Student: The target is a MobA-like NTP transferase domain-containing protein from the Bacteroidota/Chlorobiota group, and the binder is a nanobody of 119 residues.

Target sequence: MVDHERRPLAVAILAAGKGKRMGNPDKAKVLAPLHDRPLLAYVLDQARVLDPSHVVVIVGHQRDAVRNFVAGHDPSAVCVVQSEQLGTGHAVQQTRTELGDKDVDVLILSGDVPLLTAETLEAFLQDHRTAEADISVLTTTVSDPTGYGRIVRDADGNLRSIVEHKDASEAQRAIGEINSGIYIVRSADLFPALDLVRNGNVQGEYYLTDIIGILQADGKRVHAFHTSNWEELHGINTMDDLQRAADMLTLRDTTA

Starting nanobody: QLQLVESGGGLVQPGGSLRLSCEASGFTFSLYGMYWYRQAPGKQRELVAFISSGGNTLYADSVKGRFTISRDNAKNTVYLQMNSLRPEDTAIYYCVTYKFTGYSSKDYWGKGTPVTVSS

Modelled complex:
Amino acid sequence: MVDHERRPLAVAILAAGKGKRMGNPDKAKVLAPLHDRPLLAYVLDQARVLDPSHVVVIVGHQRDAVRNFVAGHDPSAVCVVQSEQLGTGHAVQQTRTELGDKDVDVLILSGDVPLLTAETLEAFLQDHRTAEADISVLTTTVSDPTGYGRIVRDADGNLRSIVEHKDASEAQRAIGEINSGIYIVRSADLFPALDLVRNGNVQGEYYLTDIIGILQADGKRVHAFHTSNWEELHGINTMDDLQRAADMLTLRDTTA
Amino acid sequence: QLQLVESGGGLVQPGGSLRLSCEASGFTFSLYGMYWYRQAPGKQRELVAFISSGGNTLYADSVKGRFTISRDNAKNTVYLQMNSLRPEDTAIYYCVTYKFTGYSSKDYWGKGTPVTVSS
């Protein structure tokens, strides 16, 4: 580890989604309560631990409610609006107004992943910086990778590609290592790559994941950081997911 | 299909010990986190111990220092060693796991093994 200055860290939080499977389709998913606090509170607390220079929350569904919560929880955070649901790449593009003219590492988090620990995020950031990566993806291994993007590595163990579940061959669908949707990417590489993302996919959306291939083709250093702590990375989608998360937090809320 | 079978429960005096076992089948055990829940009559179920796929453990305050969760991946088995048992530990103990996909999650529960702590 060299002892010199690092680029400042910024955090972008995806918080635009709807809570359809949470039993209240008209409410923002990230405002669903977990131990009487919105899911987004836990993610904002995750971001704060890393002492970022900027926190940007990408809002969409029920944007005024999410904006009001953010202002009360972390007044230094800025909300940006995704006015149309055009995919994760489009969502992150909205942060250009806040981050586009800065030279920072951007940690991209999801507002519905409340169980990530400071320890995992610190290790991820440290690995990104030690590898001198232009972009890193946080990965894990699960027993049933159905629905997740698959991490394809070459013979040397380096990240070769990420293949979405719907596009994966039968051999690729057997890969247990998955894309968590959590990234660190240099801002100087992020926004030009986002300009090149196309929506000619099955969903008609601008996928954030596509920037990996774009940056590889441009000769940038791509990196994948694996954690065995996959339970931290599951997104909250149902009331049963909320109950499991609450049970886990009860255990963590014991004396350290 | 995914199955969890608990054993080792019974009647024990306060201060005694029991070791619960849970045998798993129908999945790649080493890739799953394992959970012990308990439910006393008339009470909500309570998560008492967790062991991650990588072996990291967490415990409820009510059992910390008395209970130890462990796993043997070669035997597809998770254990709960319960020491210094108290009457308030009386419950049905359940072995639980969760199967996650990018679209959904589903919990799987054993049938439970009763533990009674009384003089």
């Amino acid at each position: 580890m060299v002892d010199h200055e690092r680029r400042p860290l910024a955090v972008a939080i995806l918080a635009a989604g709807k809570g359809k499977r949470m039993g209240n389709p008209d409410k923002a998913k990230v405002l669903a309560p977990l131990h009487d606090r919105p899911l987004l509170a836990y993610v904002l607390d995750q971001a704060r631990v890393l002492d970022p220079s900027h926190v940007v929350v990408i809002v969409g569904h029920q944007r005024d409610a999410v904006r009001n919560f953010v202002a009360g929880h972390d007044p230094s955070a800025v909300c940006v609006v995704q006015s149309e649901q055009l995919g994760t790449g489009h969502a992150v593009q909205q942060t250009r107004t806040e981050l586009g003219d800065k030279d920072v590492d951007v940690l991209i988090l999801s507002g519905d992943v409340p169980l990530l620990t400071a320890e995992t995020l610190e290790a991820f950031l440290q690995d990104h910086r030690t590898a001198e990566a232009d972009i890193s993806v946080l990965t894990t291994t699960v027993s049933d990778p159905t629905g997740y993007g698959r991490i394809v590595r070459d013979a040397d163990g380096n990240l070769r590609s990420i293949v979405e579940h719907k596009d994966a061959s039968e051999a690729q669908r057997a890969i247990g290592e998955i894309n968590s949707g959590i990234y660190i990417v240099r801002s100087a590489d992020l926004f030009p790559a986002l300009d090149l993302v196309r929506n000619g996919n099955v969903q008609g959306e601008y996928y954030l994941t596509d920037i990996i291939g774009i940056l590889q083709a441009d000769g940038k250093r791509v990196h994948a950081f694996h954690t065995s702590n996959w339970e931290e990375l599951h997104g909250i989608n149902t009331m049963d997911d909320l109950q499991r998360a609450a049970d886990m937090l009860t255990l963590r809320d014991t004396t350290a | 299909q995914l199955q969890l079978v608990e054993s080792g429960g019974g009647l024990v005096q306060p201060g005694g010990s029991l070791r619960l076992s849970c045998e798993a089948s129908g999945f790649t055990f080493s890739l799953y986190g394992m959970y012990w829940y308990r439910q006393a009559p008339g009470k909500q179920r309570e998560l008492v111990a967790f062991i991650s796929s990588g072996g990291n453990t967490l415990y409820a305050d009510s059992v910390k220092g008395r209970f130890t969760i462990s796993r043997d991946n070669a035997k597809n088995t998770v254990y709960l060693q319960m020491n210094s048992l108290r009457p308030e530990d009386t419950a049905i103990y359940y072995c639980v796991t969760y199967k996650f996909t990018g679209y959904s999650s589903k919990d799987y529960w054993g049938k439970g093994t009763p533990v009674t702590v009384s003089s």

What is the site like?

Tutor: It spans target loops around S143 to Y148 and helices carrying W230, E231, R244 and M248. All three CDRs and part of the nanobody framework meet it. Numbering is sequential along each chain, with no antibody scheme. The structures and binding effects are computed rather than measured, so they may be mistaken.

Student: Should the binder swap Y103L go into an affinity-maturation round?

Tutor: No, it is predicted to undermine binding. Y103, in CDR3, rests against the target's T146 and G147 and hydrogen-bonds through its backbone to the target's R21. The leucine variant cannot be placed reliably, so its contacts offer no explanation. The starting design remains the running best.

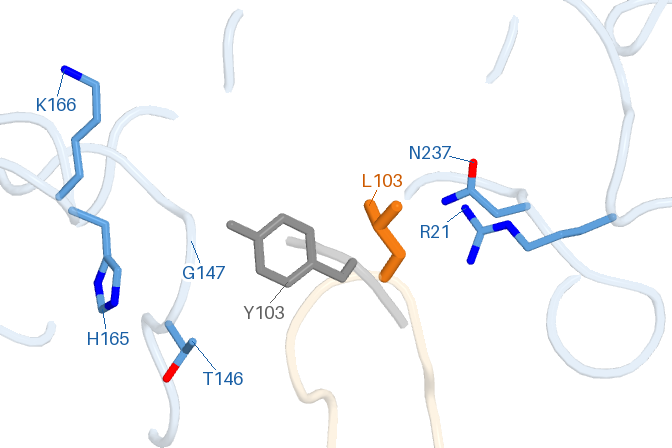
Y103L is shown near target R21, T146 and G147, with the old side chain gray, the new one orange and target residues blue. Throughout, dashed lines are the polar contacts of just the one model drawn; only those that persist from model to model count as bonds in the text.

Student: How does Y35W stack up against the running best?

Tutor: Far behind it in predicted binding. Y35 of CDR1 lies against the target's M248. The larger tryptophan may not fit there, but that is a guess, since the variant has no trustworthy modelled position.

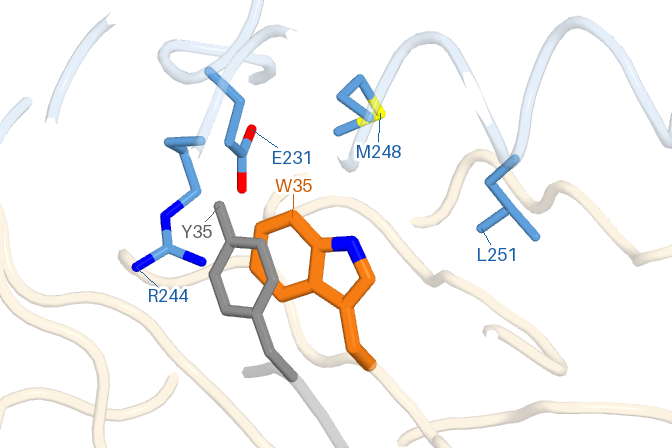
Y35W is shown with target E231, R244, M248 and L251.

Student: True or false: Y103G binds less tightly than the running best.

Tutor: True, as modelled. Glycine removes the ring that lies along the target's T146 and G147, and it may make CDR3 floppier. Again the binder's placement is uncertain, so the cause stays open, and tyrosine is retained.

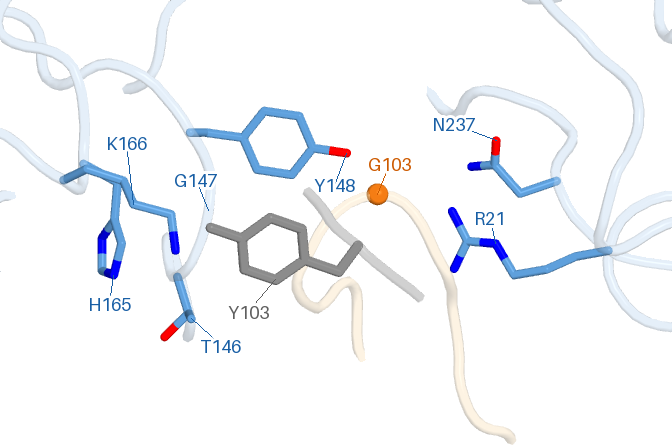
Y103G is shown with target R21, T146, G147 and Y148.

Student: What is the consequence of G33S for target engagement?

Tutor: Much stronger engagement is predicted. G33 in CDR1 hydrogen-bonds to the target's E231 through its backbone, whereas serine does so with its side chain. A small hydroxyl suits a nearby carboxylate, which plausibly outweighs the loss of the backbone bond from binder Y103 to target R21. This variant becomes the running best.

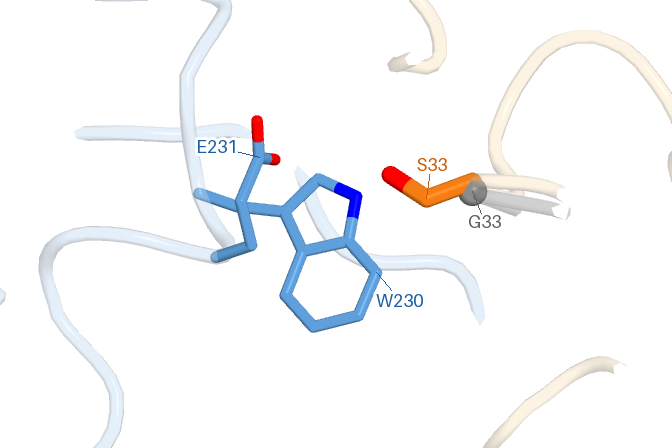
G33S is shown with target W230 and E231.

Student: Is G54L neutral as far as binding goes?

Tutor: No, it is computed to be detrimental. G54 in CDR2 has no lasting contact with the target, while leucine reaches the target's S228. Binder F100 also gains contact with target R244, and binder Y103 regains its bond to target R21. These gains don't explain the decline; perhaps the turn needs glycine's backbone freedom. G54 stays.

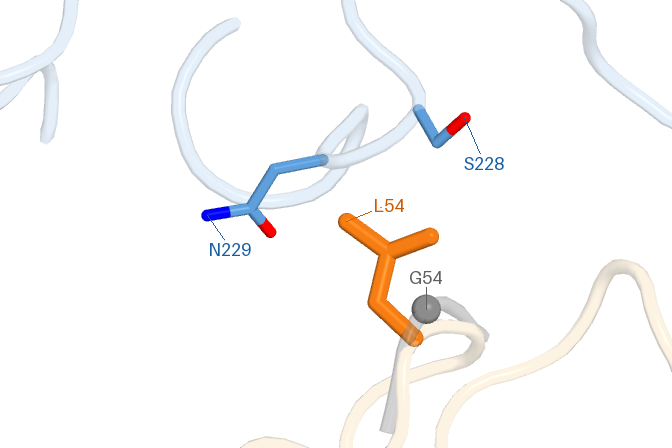
G54L is shown with target S228 and N229.

Student: Give a verdict on G102A: tighter, looser or the same?

Tutor: Tighter, by prediction. This CDR3 position keeps its backbone-to-backbone hydrogen bond with the target's T146, and the new methyl group settles against the target's G147 and Y148. That extra packing may be what helps here. The running best is now G33S+G102A.

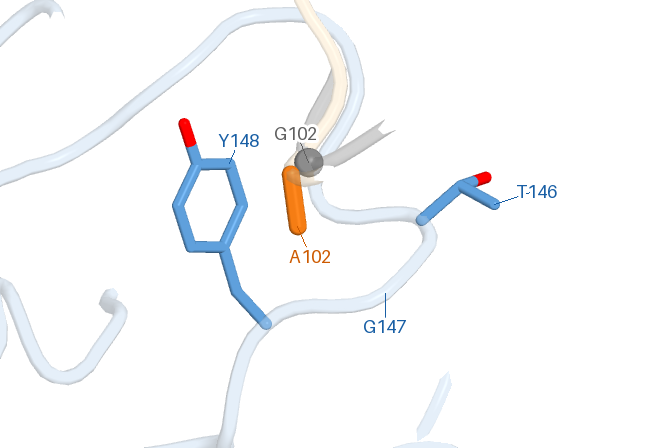
G102A is shown with target T146, G147 and Y148.

Student: Should F100Y go into the maturation round?

Tutor: It is optional, as predicted binding seems unaffected. Either ring at this CDR3 position sits against the target's W230 and H234, suggesting that the hydroxyl adds little. Backbone hydrogen bonds appear from binder L31 to target W230 and from binder S53 to target E231, without evident benefit. F100 is kept.

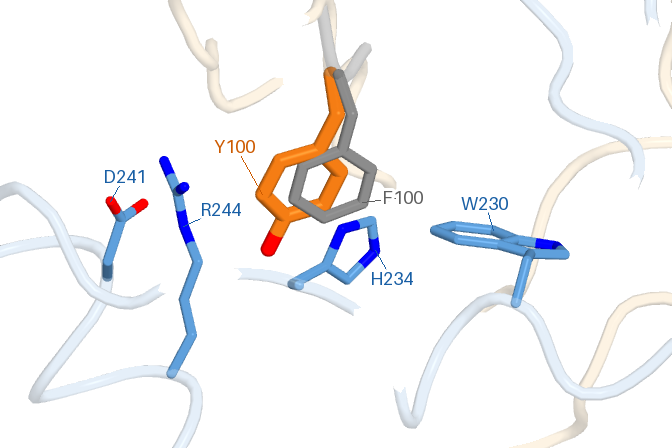
F100Y is shown with target W230, H234, D241 and R244.

Student: How does S53W compare with the running best?

Tutor: It falls behind in modelled binding. S53 in CDR2 only grazes the target's S228, W230 and E231. Tryptophan presses on target T141, S228 and W230 and hydrogen-bonds to the S228 backbone, while binder N56 gains a bond to target N229. The added contacts don't account for the result, though fitting in such a large ring may carry a cost. Serine stays.

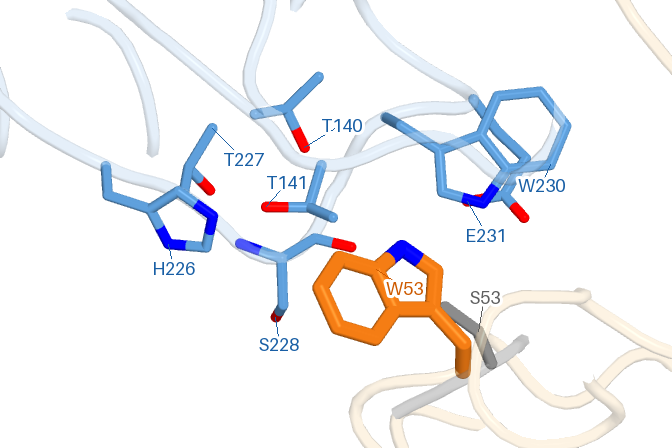
S53W is shown with target T141, S228, W230 and E231.

Student: True or false: S33K binds less tightly than the running best.

Tutor: True, and the predicted loss is large. Lysine might look a natural partner for the target's E231, but it forms no salt bridge. It merely lies against target W230 and E231, and serine's hydrogen bond is gone. The chain is probably too long to aim its charge at so close a carboxylate. S33 is retained.

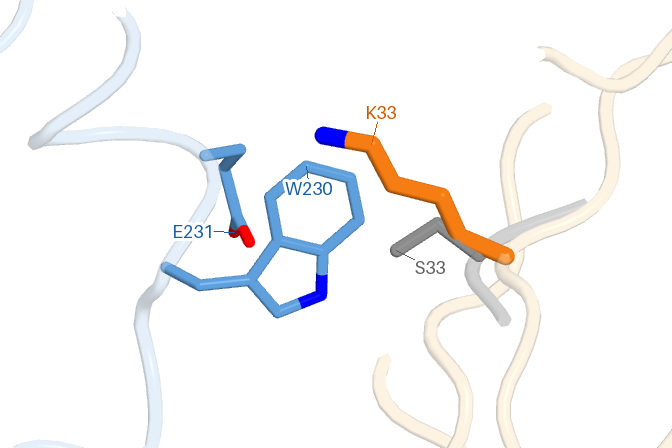
S33K is shown with target W230 and E231.

Student: Predict what Y32V does to target engagement.

Tutor: Stronger engagement is expected. Y32 in CDR1 touches and hydrogen-bonds to the target's S143, which valine scarcely reaches. Next door, however, binder L31 gains packing against target T141 and a backbone hydrogen bond to target W230. The smaller residue may let the loop seat better. The running best becomes Y32V+G33S+G102A.

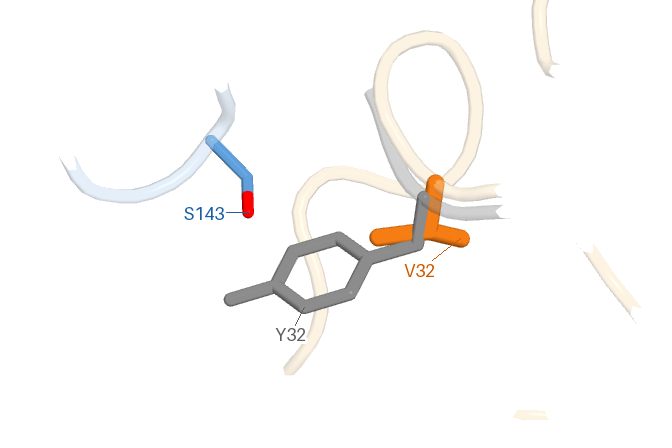
Y32V is shown with target S143.

Student: Is S33W a neutral swap?

Tutor: No, it is predicted to be severely detrimental. Tryptophan leans on the target's W230 and E231 but loses the hydrogen bond to E231, and binder L31 loses its backbone bond to W230. As with lysine, a big side chain seems to spoil a close polar contact, so the swap is dropped.

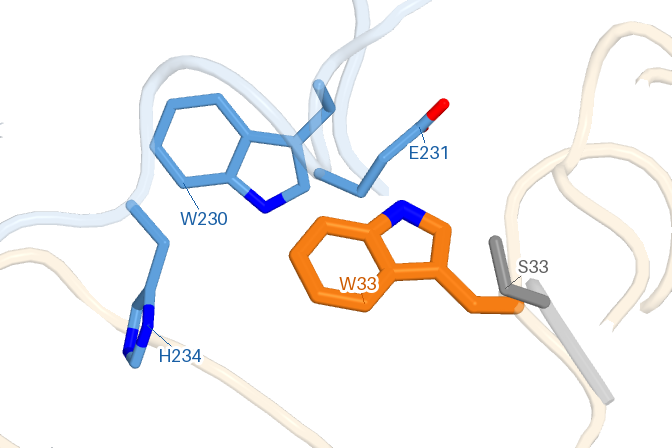
S33W is shown with target W230, E231 and H234.

Student: What is the verdict on Y98E: tighter, looser or the same?

Tutor: Looser, as computed. Y98 in CDR3 rests against the target's R244. Glutamate forms a salt bridge with that arginine and also touches target W230, but binder S105 loses its hydrogen bond to R244. The new charge pair may not repay losing that bond and the ring, especially as charged groups must shed water to meet. Y98 stays.

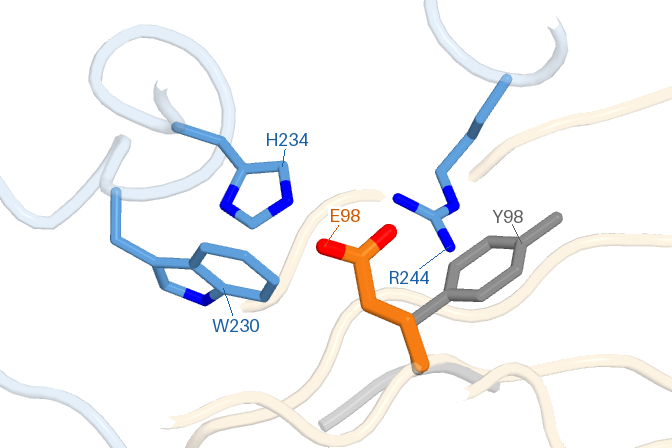
Y98E is shown with target W230, H234 and R244.

Student: Does S52G belong in the maturation round?

Tutor: It is optional, with binding predicted to be about the same. Serine and glycine at this CDR2 position both just brush the target's E231, so there seems little to lose or gain. The running best keeps serine.

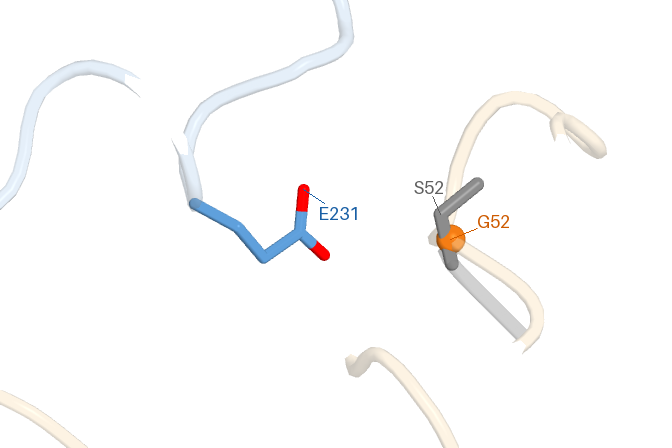
S52G is shown with target E231.

Student: With V32 now in the binder, how does S53W stack up against the running best?

Tutor: Behind it again, in the prediction. In place of serine's light touch, tryptophan contacts target T141, H226, S228 and W230 and hydrogen-bonds to the backbones of T141 and S228. Binder L31 gains contact with target V142 but loses its bond to W230, and binder S33 loses its packing against target E231. Here the ring may be unsettling CDR1, and it is not carried forward.

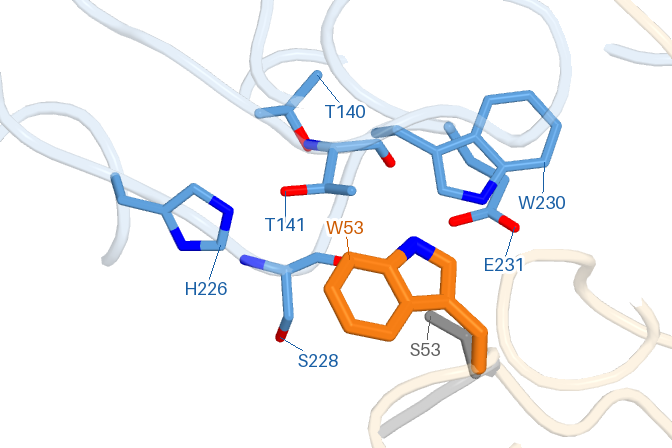
S53W is shown with target T141, H226, S228 and W230.

Student: True or false: Y103E binds less tightly than the running best.

Tutor: False; modelled binding is roughly equal. Glutamate keeps the backbone hydrogen bond to target R21, which tyrosine makes again in the running best, but gives up the packing on target T146 and G147. The ring therefore looks dispensable here, although leucine and glycine fare worse in the starting design. Y103 stays.

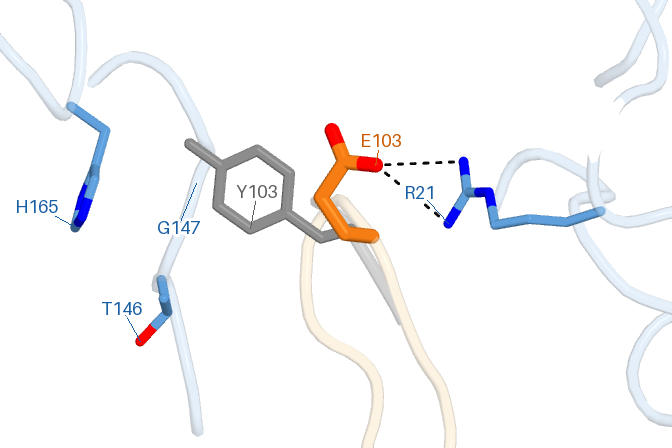
Y103E is shown with target R21, T146, G147 and H165.

Student: What should S33N do to target engagement?

Tutor: Probably nothing much, according to the prediction. Asparagine preserves the hydrogen bond to the target's E231 and both touches and bonds to target W230, while binder L31 picks up target V142. Another compact polar residue apparently does serine's job about as well, and serine is kept.

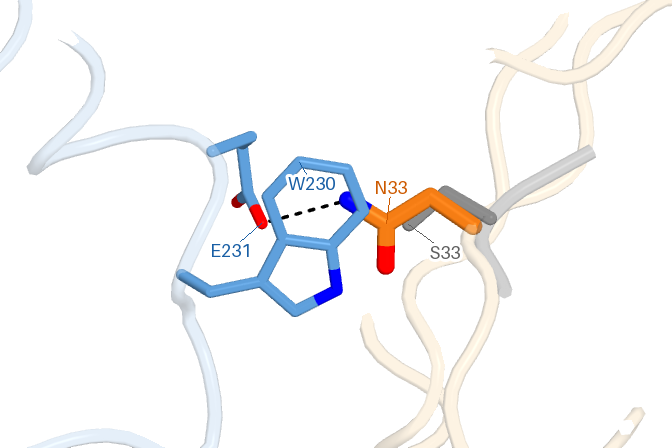
S33N is shown with target W230 and E231.

Student: Is the reversal A102G neutral for binding?

Tutor: Yes, it is computed to be neutral. The backbone bond to target T146 survives, the methyl's contacts with target G147 and Y148 go, and binder Y103 gains contact with target H165. That may compensate, so alanine's advantage in the earlier step could depend on the surrounding design. A102 stays.

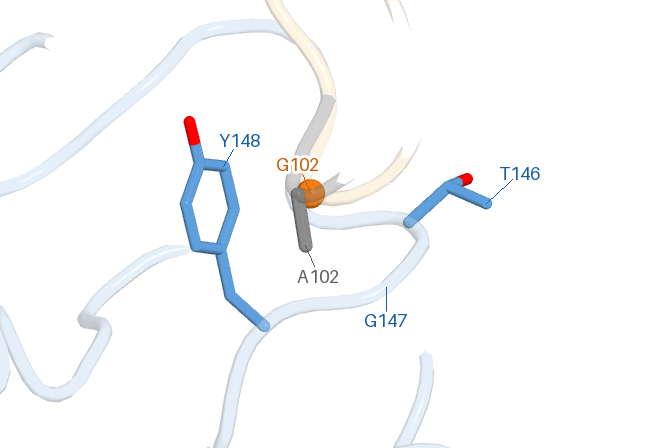
A102G is shown with target T146, G147 and Y148.

Student: Which design is best overall?

Tutor: Y32V+G33S+G102A, which is predicted to bind far better than the start and has a confidently modelled interface.

Its sequence is: QLQLVESGGGLVQPGGSLRLSCEASGFTFSLVSMYWYRQAPGKQRELVAFISSGGNTLYADSVKGRFTISRDNAKNTVYLQMNSLRPEDTAIYYCVTYKFTAYSSKDYWGKGTPVTVSS

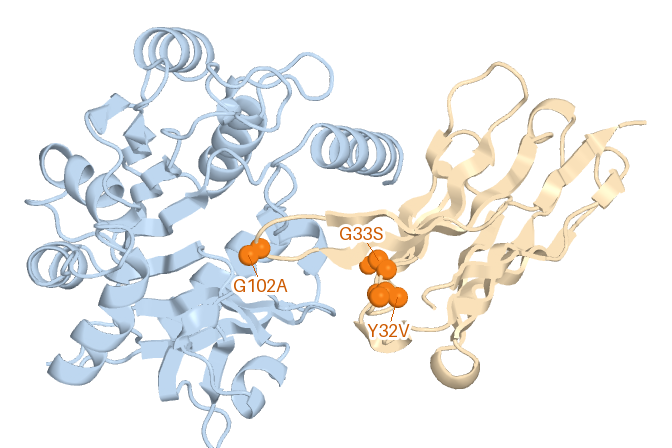
The whole final complex is shown with the target pale blue, the binder pale orange and the side chains changed by Y32V+G33S+G102A as orange spheres.

Student: So what does this target want from a binder?

Tutor: Above all, the predictions favor a compact hydrogen-bonding side chain at binder position 33, serine or asparagine, facing target E231. They prefer valine to tyrosine at 32, with neighboring L31 seated against the target. In CDR3 they favor tyrosine over glutamate at 98 beside target R244, and accept phenylalanine or tyrosine at 100 against target W230 and H234. Position 102 suits a small residue whose backbone bonds to target T146, with alanine at least as good as glycine, and 103 takes tyrosine or glutamate.

The modelled interface also rests on binder Y37, L47, F50 and L58 along the target helix bearing D247, M248 and L251, and on binder S105 and D107 at target R244, though no step tests them.

The predictions disfavor lysine or tryptophan at binder position 33, tryptophan at 35 or 53, leucine at 54 and, at least in the starting design, leucine or glycine at 103. On this surface they reward small, well-placed groups more than bulk that simply adds contacts.